The surface our binder covers is mostly a stretch of β-strands, edged by loops, where polar and charged side chains mingle with hydrophobic ones. It belongs to a protein containing a xylan-binding carbohydrate-binding module, and the binder is an antibody Fv. The structures and binding effects you will meet all come from a predictive model, and none has been measured in a laboratory.

Here is the target: MPFAIVAFDDTQKSVTGTTETEIKYTRFANTVIKWTQMMIVATLWVSGGTGYLKIYIDSETSPRLQFSTTLTSETRFQDTFSIGDLSAGIHTVRVKLVNSGSYVTYNKLLEVYVR

And here is the starting Fv: VH: EVKLHQSGAELVNPGASVKISCKAPGYFIDLSQVEWVKQRPGHGLEWIGEIYTSNGVTNYNEKFKDKATFTADTSSNTAYMQLSSLTSDDSAVYYCAKRTQGYWGQGTTVTVSS VL: DIELTQSPSSMYASLGERVTITCKASQDILGNLNWFQQKPGKSPKTLIYHAKRLQDGVPSRFSGSGSGQDYSLIISSLEFEDMGIYYCLQHFNLLLTFGGGTKLELK

This is the structural model for those sequences.
């Protein structure tokens, strides 16, 4: 079953420092035939240190997926995670950035897919 | 049903290199983050590093940066780890893992003859 | 580097007993912790990811708890097949690190 896109956002966002900060938020509908997987495509880069982009569902306090990098040029990342546990209805995807030190972490591209 | 499949056991001479493969099932063409882990008796589990198979970005544990090299072939959905300049300390079981989905390979035993 | 200290290093427990294994991180890791089981001669098997999320196919007697620096793996009623070594792994920062393991043996 192929992936369907449910969100696209290529606005550049950034966070400086070690405090996790929500930079993007989007919603998707989980149908009666429930989705089982979500795929995230995102770009991520830093001014220094290690930058993290973390994906949270709804009000969860643990991320379902994270990307990390030390690269200082925009770099594309892609991975999947399970969402088969989600109820039918509207759910949210929350995207947070954080750095290991006093450096900037950037995100531009965000694509969200389900199947 | 989904498991990572690693290449078979290796018996090699000191100073040689080995290349271990880790293949994800073809149904999921782009399982893009693979961890590599070393286990020796009495030494627990050590993270060697990771590769994002879709773009080739790598992150190495500093301890292994001169020992291990990660590559990937996206067309075959396969990640590789090459270990170079082998010594007896490199004799271990090596695992690949997809941490985000909780899958581990079956392990590859490398034995460096003394 | 983030150190993970598992306690106990080994323990004996009886069938049906509630077992708790702990993993303490040297700093806040914001729930970025996985638990694995390894039986002799076998590859690790993921039990819990992201501190509390049960892996598909893992029995419901396993659960994870904790936040910040302090995490626990709980087996609500020990079964014979649960013997083995349990490890935690933090994935908060780039250098992933494992706990030293907790060996669980039948009493």
């Amino acid at each position: 079953m192929p992936f369907a896109i449910v969100a696209f956002d290529d606005t550049q966002k950034s966070v400086t420092g070690t405090t996790e900060t929500e930079i993007k938020y989007t919603r998707f509908a989980n149908t009666v035939i429930k989705w089982t997987q979500m795929m995230i495509v995102a770009t991520l880069w830093v001014s220094g240190g290690t930058g993290y982009l973390k994906i949270y569902i709804d009000s969860e306090t643990s991320p379902r997926l994270q990307f990390s990098t030390t690269l200082t040029s925009e770099t594309r990342f892609q991975d999947t995670f399970s969402i088969g546990d989600l109820s039918a209805g509207i759910h949210t995807v929350r995207v947070k950035l954080v750095n290991s030190g006093s450096y900037v972490t950037y995100n531009k591209l965000l694509e969200v897919y389900v199947r | 049903e989904v498991k990572l499949h690693q290449s078979g056991a290796e018996l090699v001479n000191p100073g040689a290199s080995v290349k271990i493969s880790c293949k994800a099932p073809g149904y999921f063409i782009d399982l893009s983050q693979v961890e590599w882990v070393k286990q020796r008796p009495g030494h627990g589990l050590e993270w060697i590093g990771e590769i994002y198979t879709s773009n080739g970005v790598t992150n190495y544990n500093e301890k292994f940066k001169d020992k291990a090299t990660f590559t990937a072939d996206t067309s075959s959905n396969t990640a590789y780890m090459q270990l170079s300049s082998l010594t007896s300390d490199d004799s271990a079981v090596y695992y690949c893992a997809k941490r985000t989905q909780g899958y581990w390979g079956q392990g590859t035993t490398v034995t460096v003859s003394s | 580097d983030i150190e993970l200290t598992q306690s106990p290093s080994s323990m004996y427990a009886s069938l049906g007993e509630r077992v708790t294994i702990t993993c303490k991180a040297s700093q806040d890791i914001l729930g970025n912790l996985n638990w694995f089981q390894q039986k002799p001669g076998k590859s690790p098997k993921t039990l819990i990811y992201h501190a509390k999320r049960l892996q598909d196919g893992v029995p419901s007697r396993f659960s994870g708890s904790g936040s910040g620096q302090d995490y626990s793996l709980i087996i609500s009623s020990l079964e014979f097949e649960d013997m083995g070594i349990y490890y935690c792994l933090q994935h908060f920062n780039l250098l992933l690190t494992f706990g030293g393991g907790t060996k669980l043996e039948l009493k």

Numbering runs sequentially along each chain. Binder residues carry HC or LC, for heavy or light chain, and unlabelled residues are the target's. We compare each mutant with the baseline, the best design so far.

Against the target, LC Leu96→Asn makes for a far worse predicted binder. The leucine, in CDR-L3, has no steady target contact, yet the mutant cannot be placed with confidence. Contacts don't explain this; perhaps the leucine supports the loop or the pairing of the chains.

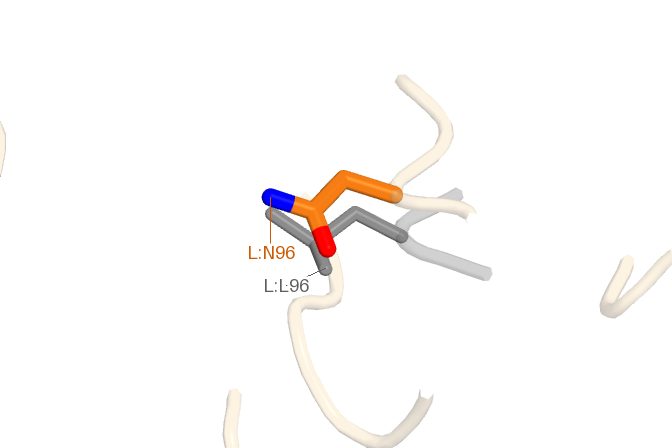
LC Leu96→Asn, with no target residue near enough to draw; in these close-ups the old side chain is gray, the new one orange and target residues blue. Dashes in these pictures mark polar contacts in a single prediction; the description keeps to bonds found in a majority of the models.

Probably, HC Val57→Ile leaves the binder holding the target less tightly, as modelled. This CDR-H2 valine rests against Leu71 and Phe77, and with isoleucine the model finds no reliable pose. The hydrophobic patch may lack room for an extra carbon. We keep valine.

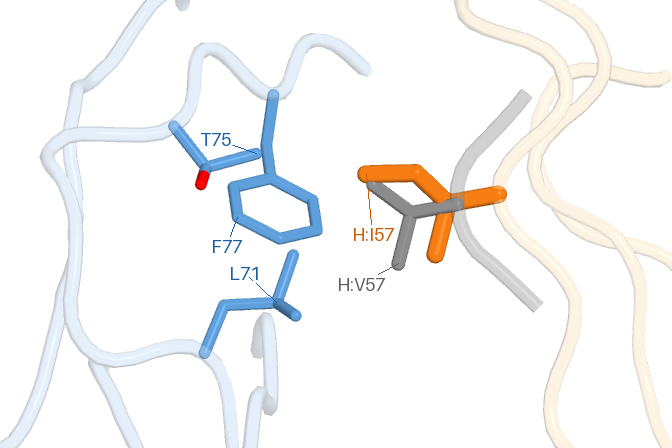
HC Val57→Ile beside target Leu71, Thr75 and Phe77.

Now a pair, HC Tyr52→Asn with LC Leu94→Met, and the predicted hold is tighter. In CDR-H2, the tyrosine packs against Phe67 and Phe77 and hydrogen-bonds to the Ser68 backbone, whereas asparagine only grazes Phe77. In CDR-L3, methionine keeps the Thr50 contact and adds Ser68, but drops a backbone hydrogen bond to the target's Tyr52. The contacts offer no clear reason for the gain, and we cannot divide the credit here. Both substitutions enter the baseline.

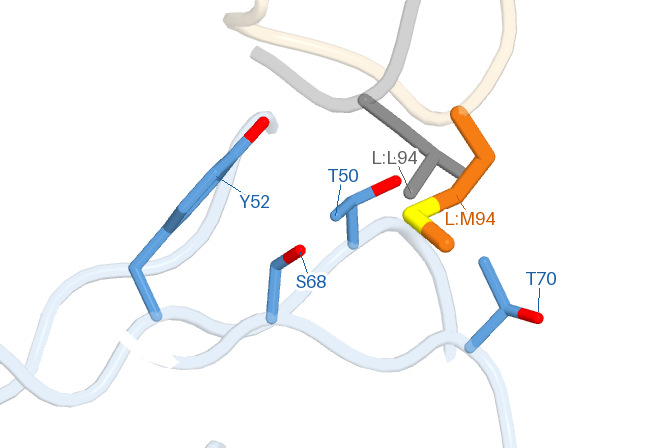
LC Leu94→Met with target Thr50, Tyr52, Ser68 and Thr70.

If we give the binder HC Thr100→Asn, it is predicted to bind better. Like threonine, this CDR-H3 asparagine lies against Leu65 and hydrogen-bonds to Asp79, but it also bonds to the Gln66 backbone. Its amide, both donor and acceptor, seems well suited to bridging these strands. Nearby, HC Gln101 gains a bond to Asp79, while LC His50 and LC His91 gain contacts with Gln66. We carry it forward.

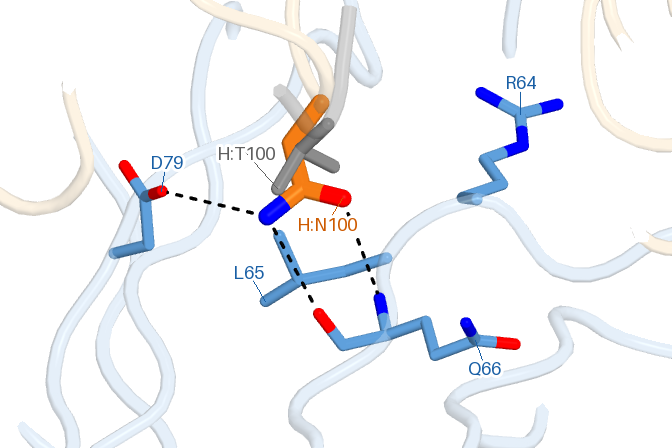
HC Thr100→Asn among target Arg64, Leu65, Gln66 and Asp79.

LC Phe92→Lys makes for a worse binder in the model. This CDR-L3 position keeps its backbone hydrogen bond to the target's Tyr52 but loses the ring's packing on Ser100. Despite new contacts elsewhere, LC Asn32, LC His50 and LC His91 give up interactions with Gln66. The ring may help seat the light chain, and it stays.

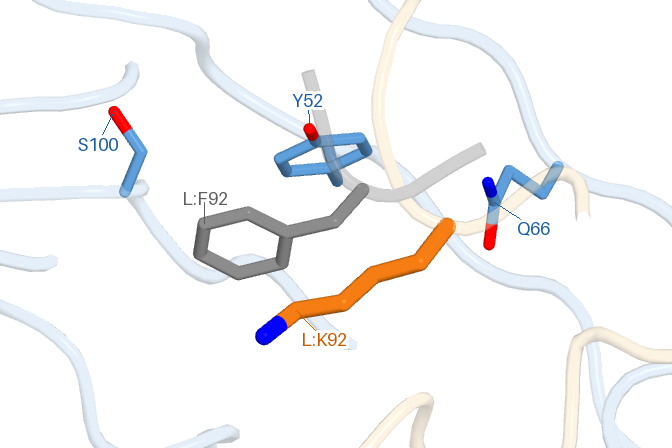
LC Phe92→Lys near target Tyr52, Gln66 and Ser100.

The reversion LC Met94→Leu leaves predicted binding about as tight. Methionine lies across Thr50, Ser68 and Thr70, while leucine settles on Thr69 and Thr70, and the bond from LC His91 to Gln66 goes. Either hydrophobic side chain seems to serve, which hints that HC Tyr52→Asn drove the earlier pair's gain. The baseline keeps methionine.

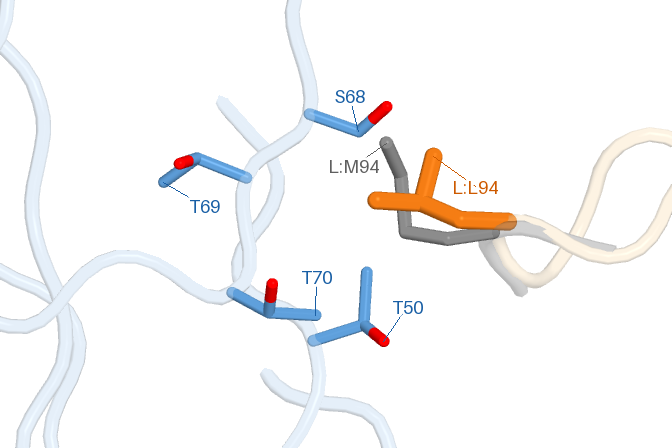
LC Met94→Leu with target Thr50, Ser68, Thr69 and Thr70.

We change HC Gln101→Arg, and the predicted hold is neither tighter nor looser. The CDR-H3 glutamine hydrogen-bonds to Asp79 and the Thr80 backbone. Arginine merely brushes Phe81 and Ser82, forming no salt bridge with Asp79. Those hydrogen bonds appear dispensable, but with nothing gained, glutamine stays.

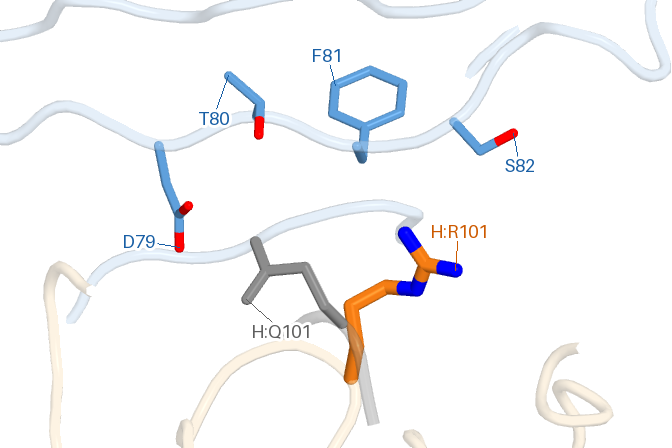
HC Gln101→Arg beside target Asp79, Thr80, Phe81 and Ser82.

Given LC Arg53→Asp, the binder is expected to bind far worse. This CDR-L2 arginine forms a salt bridge with Glu60 and packs against Arg64, despite their like charges. The mutant has no dependable pose. Presumably the short aspartate forfeits the packing and faces Glu60 with a repelling charge, so we retain arginine.

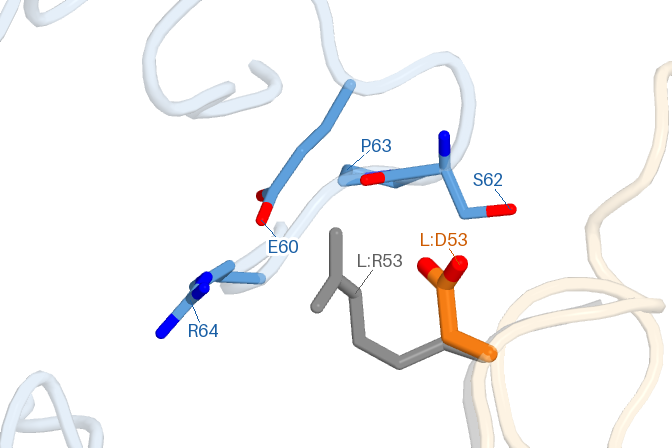
LC Arg53→Asp, laid onto the baseline's pose, near target Glu60, Ser62, Pro63 and Arg64.

HC Asn100→Lys gives a much poorer predicted binder. You might expect lysine to pair with Asp79, but the model can no longer dock the antibody confidently. A long, charged side chain may not fit where the compact amide links Asp79 to the Gln66 backbone. The baseline stands.

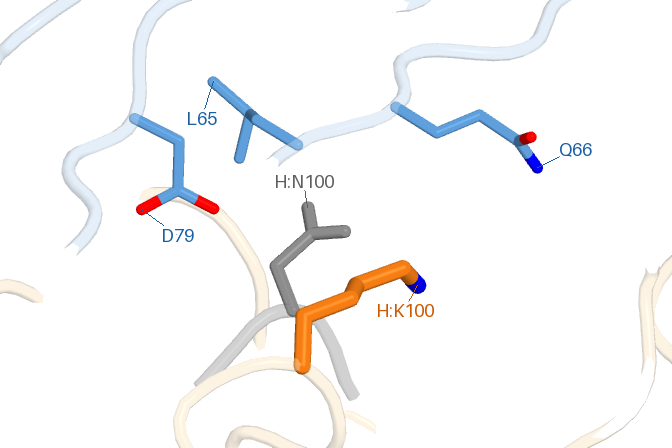
HC Asn100→Lys, laid onto the baseline's pose, with target Leu65, Gln66 and Asp79.

Together, HC Asp30→Tyr and LC Phe92→Glu are predicted to loosen the grip. In CDR-H1, aspartate's hydrogen bond to Gln78 goes, and tyrosine finds no lasting partner. The glutamate leans on the target's Tyr52, without phenylalanine's backbone bond or Ser100 packing. Either substitution could be responsible, although the result echoes the lysine at LC position 92. We adopt neither.

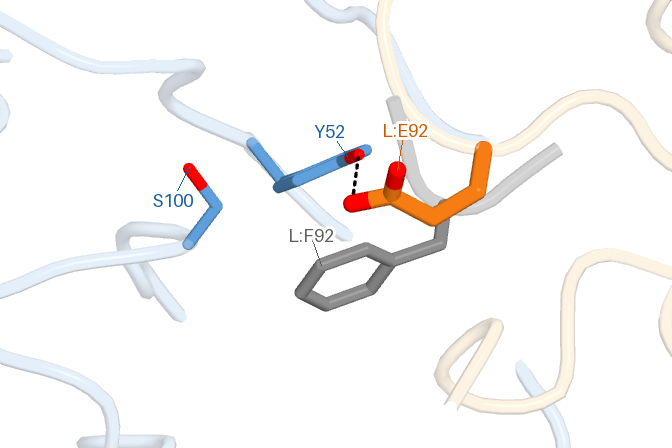
LC Phe92→Glu near target Tyr52 and Ser100.

The change is HC Asn100→Met, and the modelled hold is looser. Methionine packs against Leu65 and Gln66, but its side chain cannot replace the amide's hydrogen bonds. HC Ser32 also loses its packing on Asp79, and both LC His50 and LC His91 lose contacts with Gln66. Packing alone seems insufficient, so asparagine remains.

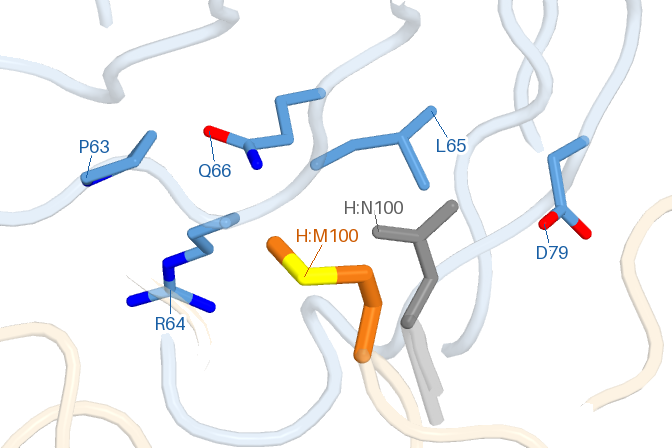
HC Asn100→Met among target Pro63, Arg64, Leu65, Gln66 and Asp79.

With HC Arg99→Thr, predicted binding is far worse. This CDR-H3 arginine only skims Ser68, and threonine has no stable contact. But look next door: HC Asn100 loses its bond to Asp79, while LC Asn32 and LC His50 lose their hold on Gln66. New contacts elsewhere evidently don't compensate. Arginine may shape the loop for its neighbour, and we keep it.

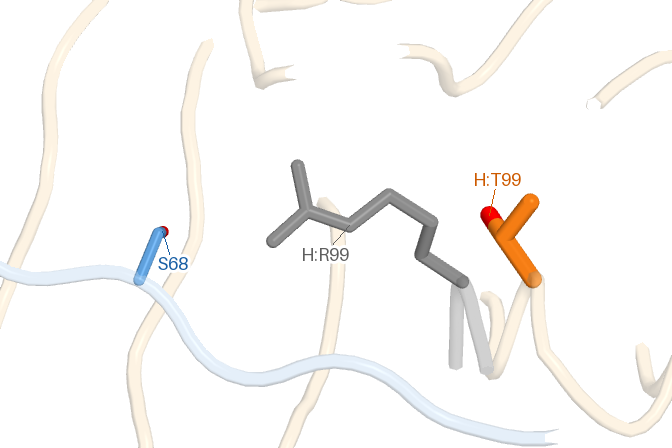
HC Arg99→Thr near target Ser68.

Against the target, LC Leu30→Met makes for a better predicted binder. The CDR-L1 leucine is only just within reach of Thr18, Lys54 and Val98, whereas methionine packs against Thr18. Its longer, flexible chain plausibly closes a gap at this loop. The gain comes despite losing the bond from LC His91 to Gln66, and this is our new baseline.

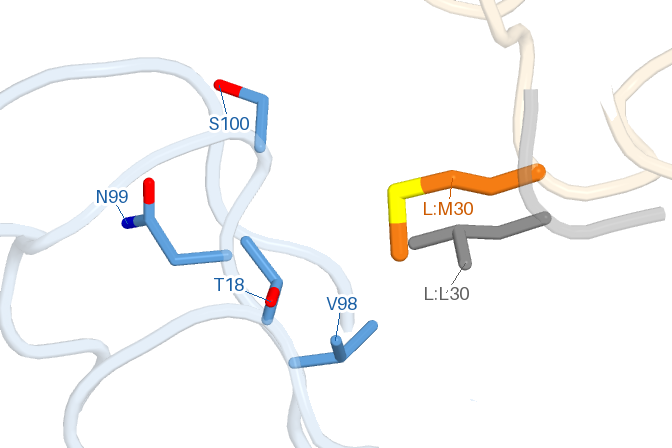
LC Leu30→Met with target Thr18, Val98, Asn99 and Ser100.

As modelled, HC Tyr27→Asn with HC Ser32→Gly leaves the binder holding far less tightly. Both sit in CDR-H1. The tyrosine's backbone bond to Arg115 fades to a glancing contact, as do the serine's bond to the Gln78 backbone and its packing on Asp79. HC Asn100 again loses Asp79. The loop may have slackened, but we cannot blame either substitution alone, and both are dropped.

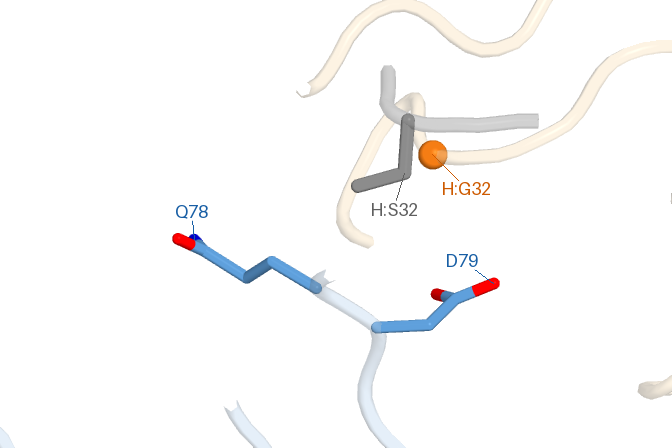
HC Ser32→Gly beside target Gln78 and Asp79.

We change LC Tyr49→Asn, and the computed hold is tighter. This framework tyrosine hardly reaches Pro63 and Arg64, and asparagine makes no steady contact. Across the interface, HC Phe28 gains a backbone bond to Gln37, while HC Asp30 loses its bond to Gln78. Removing the ring may let the antibody settle differently, though local contacts don't explain the gain. The substitution joins the baseline.

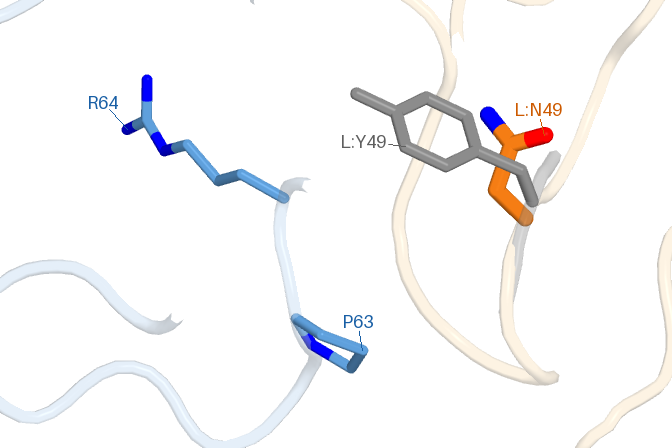
LC Tyr49→Asn near target Pro63 and Arg64.

Given HC Asp30→Leu, the binder is expected to bind much as before. Aspartate now sits loosely by Met39 and Thr80, and leucine just as loosely by Met39, Gln78 and Asp79. So marginal a position seems to accept either chemistry. The baseline is unchanged.

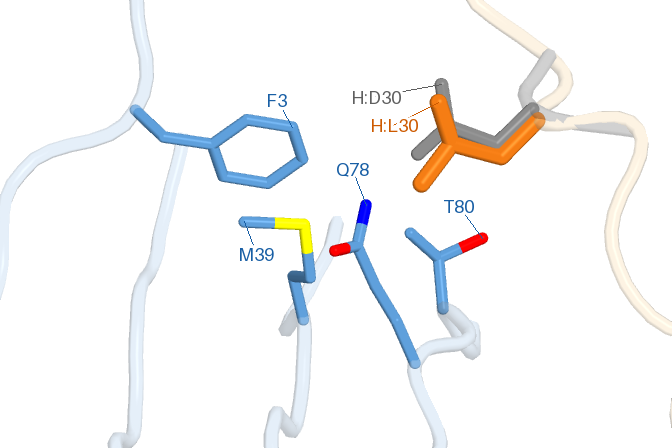
HC Asp30→Leu with target Phe3, Met39, Gln78 and Thr80.

Going back with HC Asn100→Thr makes for a worse predicted binder. Threonine still packs on Leu65, but here it bonds to neither Gln66 nor Asp79. Although new contacts form elsewhere, LC His50 loses its Gln66 packing and LC Arg53 its salt bridge with Glu60. Again the amide's reach seems to matter, and we keep it.

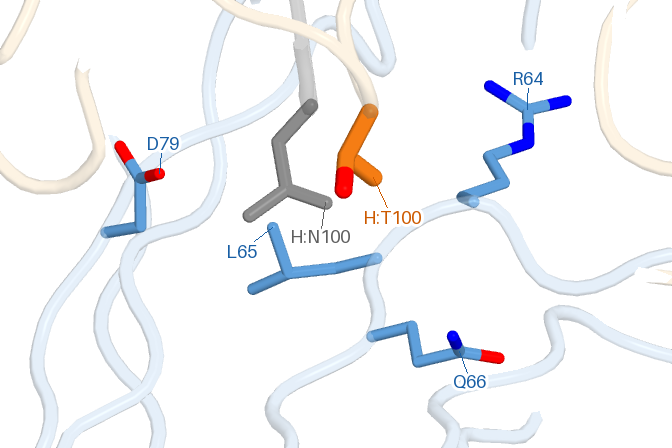
HC Asn100→Thr among target Arg64, Leu65, Gln66 and Asp79.

Our best design therefore carries HC Tyr52→Asn, HC Thr100→Asn, LC Leu30→Met, LC Tyr49→Asn and LC Leu94→Met. Its interface is modelled with confidence, and it is predicted to bind far better than the starting Fv.

Here is its sequence: VH: EVKLHQSGAELVNPGASVKISCKAPGYFIDLSQVEWVKQRPGHGLEWIGEINTSNGVTNYNEKFKDKATFTADTSSNTAYMQLSSLTSDDSAVYYCAKRNQGYWGQGTTVTVSS VL: DIELTQSPSSMYASLGERVTITCKASQDIMGNLNWFQQKPGKSPKTLINHAKRLQDGVPSRFSGSGSGQDYSLIISSLEFEDMGIYYCLQHFNMLLTFGGGTKLELK

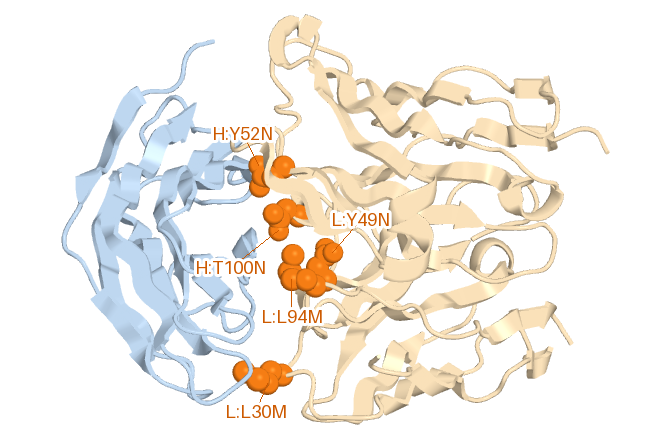
The whole final complex, with the target pale blue, the binder pale orange and side chains that differ from the start as orange spheres.

So what does this target want? At the centre, the predictions favor a compact amide at HC position 100, resting on Leu65 and linking the Gln66 backbone to Asp79. Threonine, methionine and especially lysine fare worse. Around it, they favor keeping HC Arg99, the contacts of HC Ser32 with Gln78 and Asp79, and those of LC Asn32 and LC His50 with Gln66.

Farther out, they favor a positive side chain at LC position 53 for Glu60, phenylalanine at LC position 92 against Ser100, methionine at LC position 30 against Thr18, and a small hydrophobic valine at HC position 57 against Leu71. Asparagine is preferred to tyrosine at LC position 49, and probably at HC position 52. HC positions 30 and 101 and LC position 94 tolerate some variation.

The predictions argue against an acid facing Glu60, a charge in place of LC Phe92, and extra bulk at HC position 57. They also warn us against treating a residue as free to change because it has little contact with the target: replacing LC Leu96 or HC Arg99 is among the costliest moves in the model.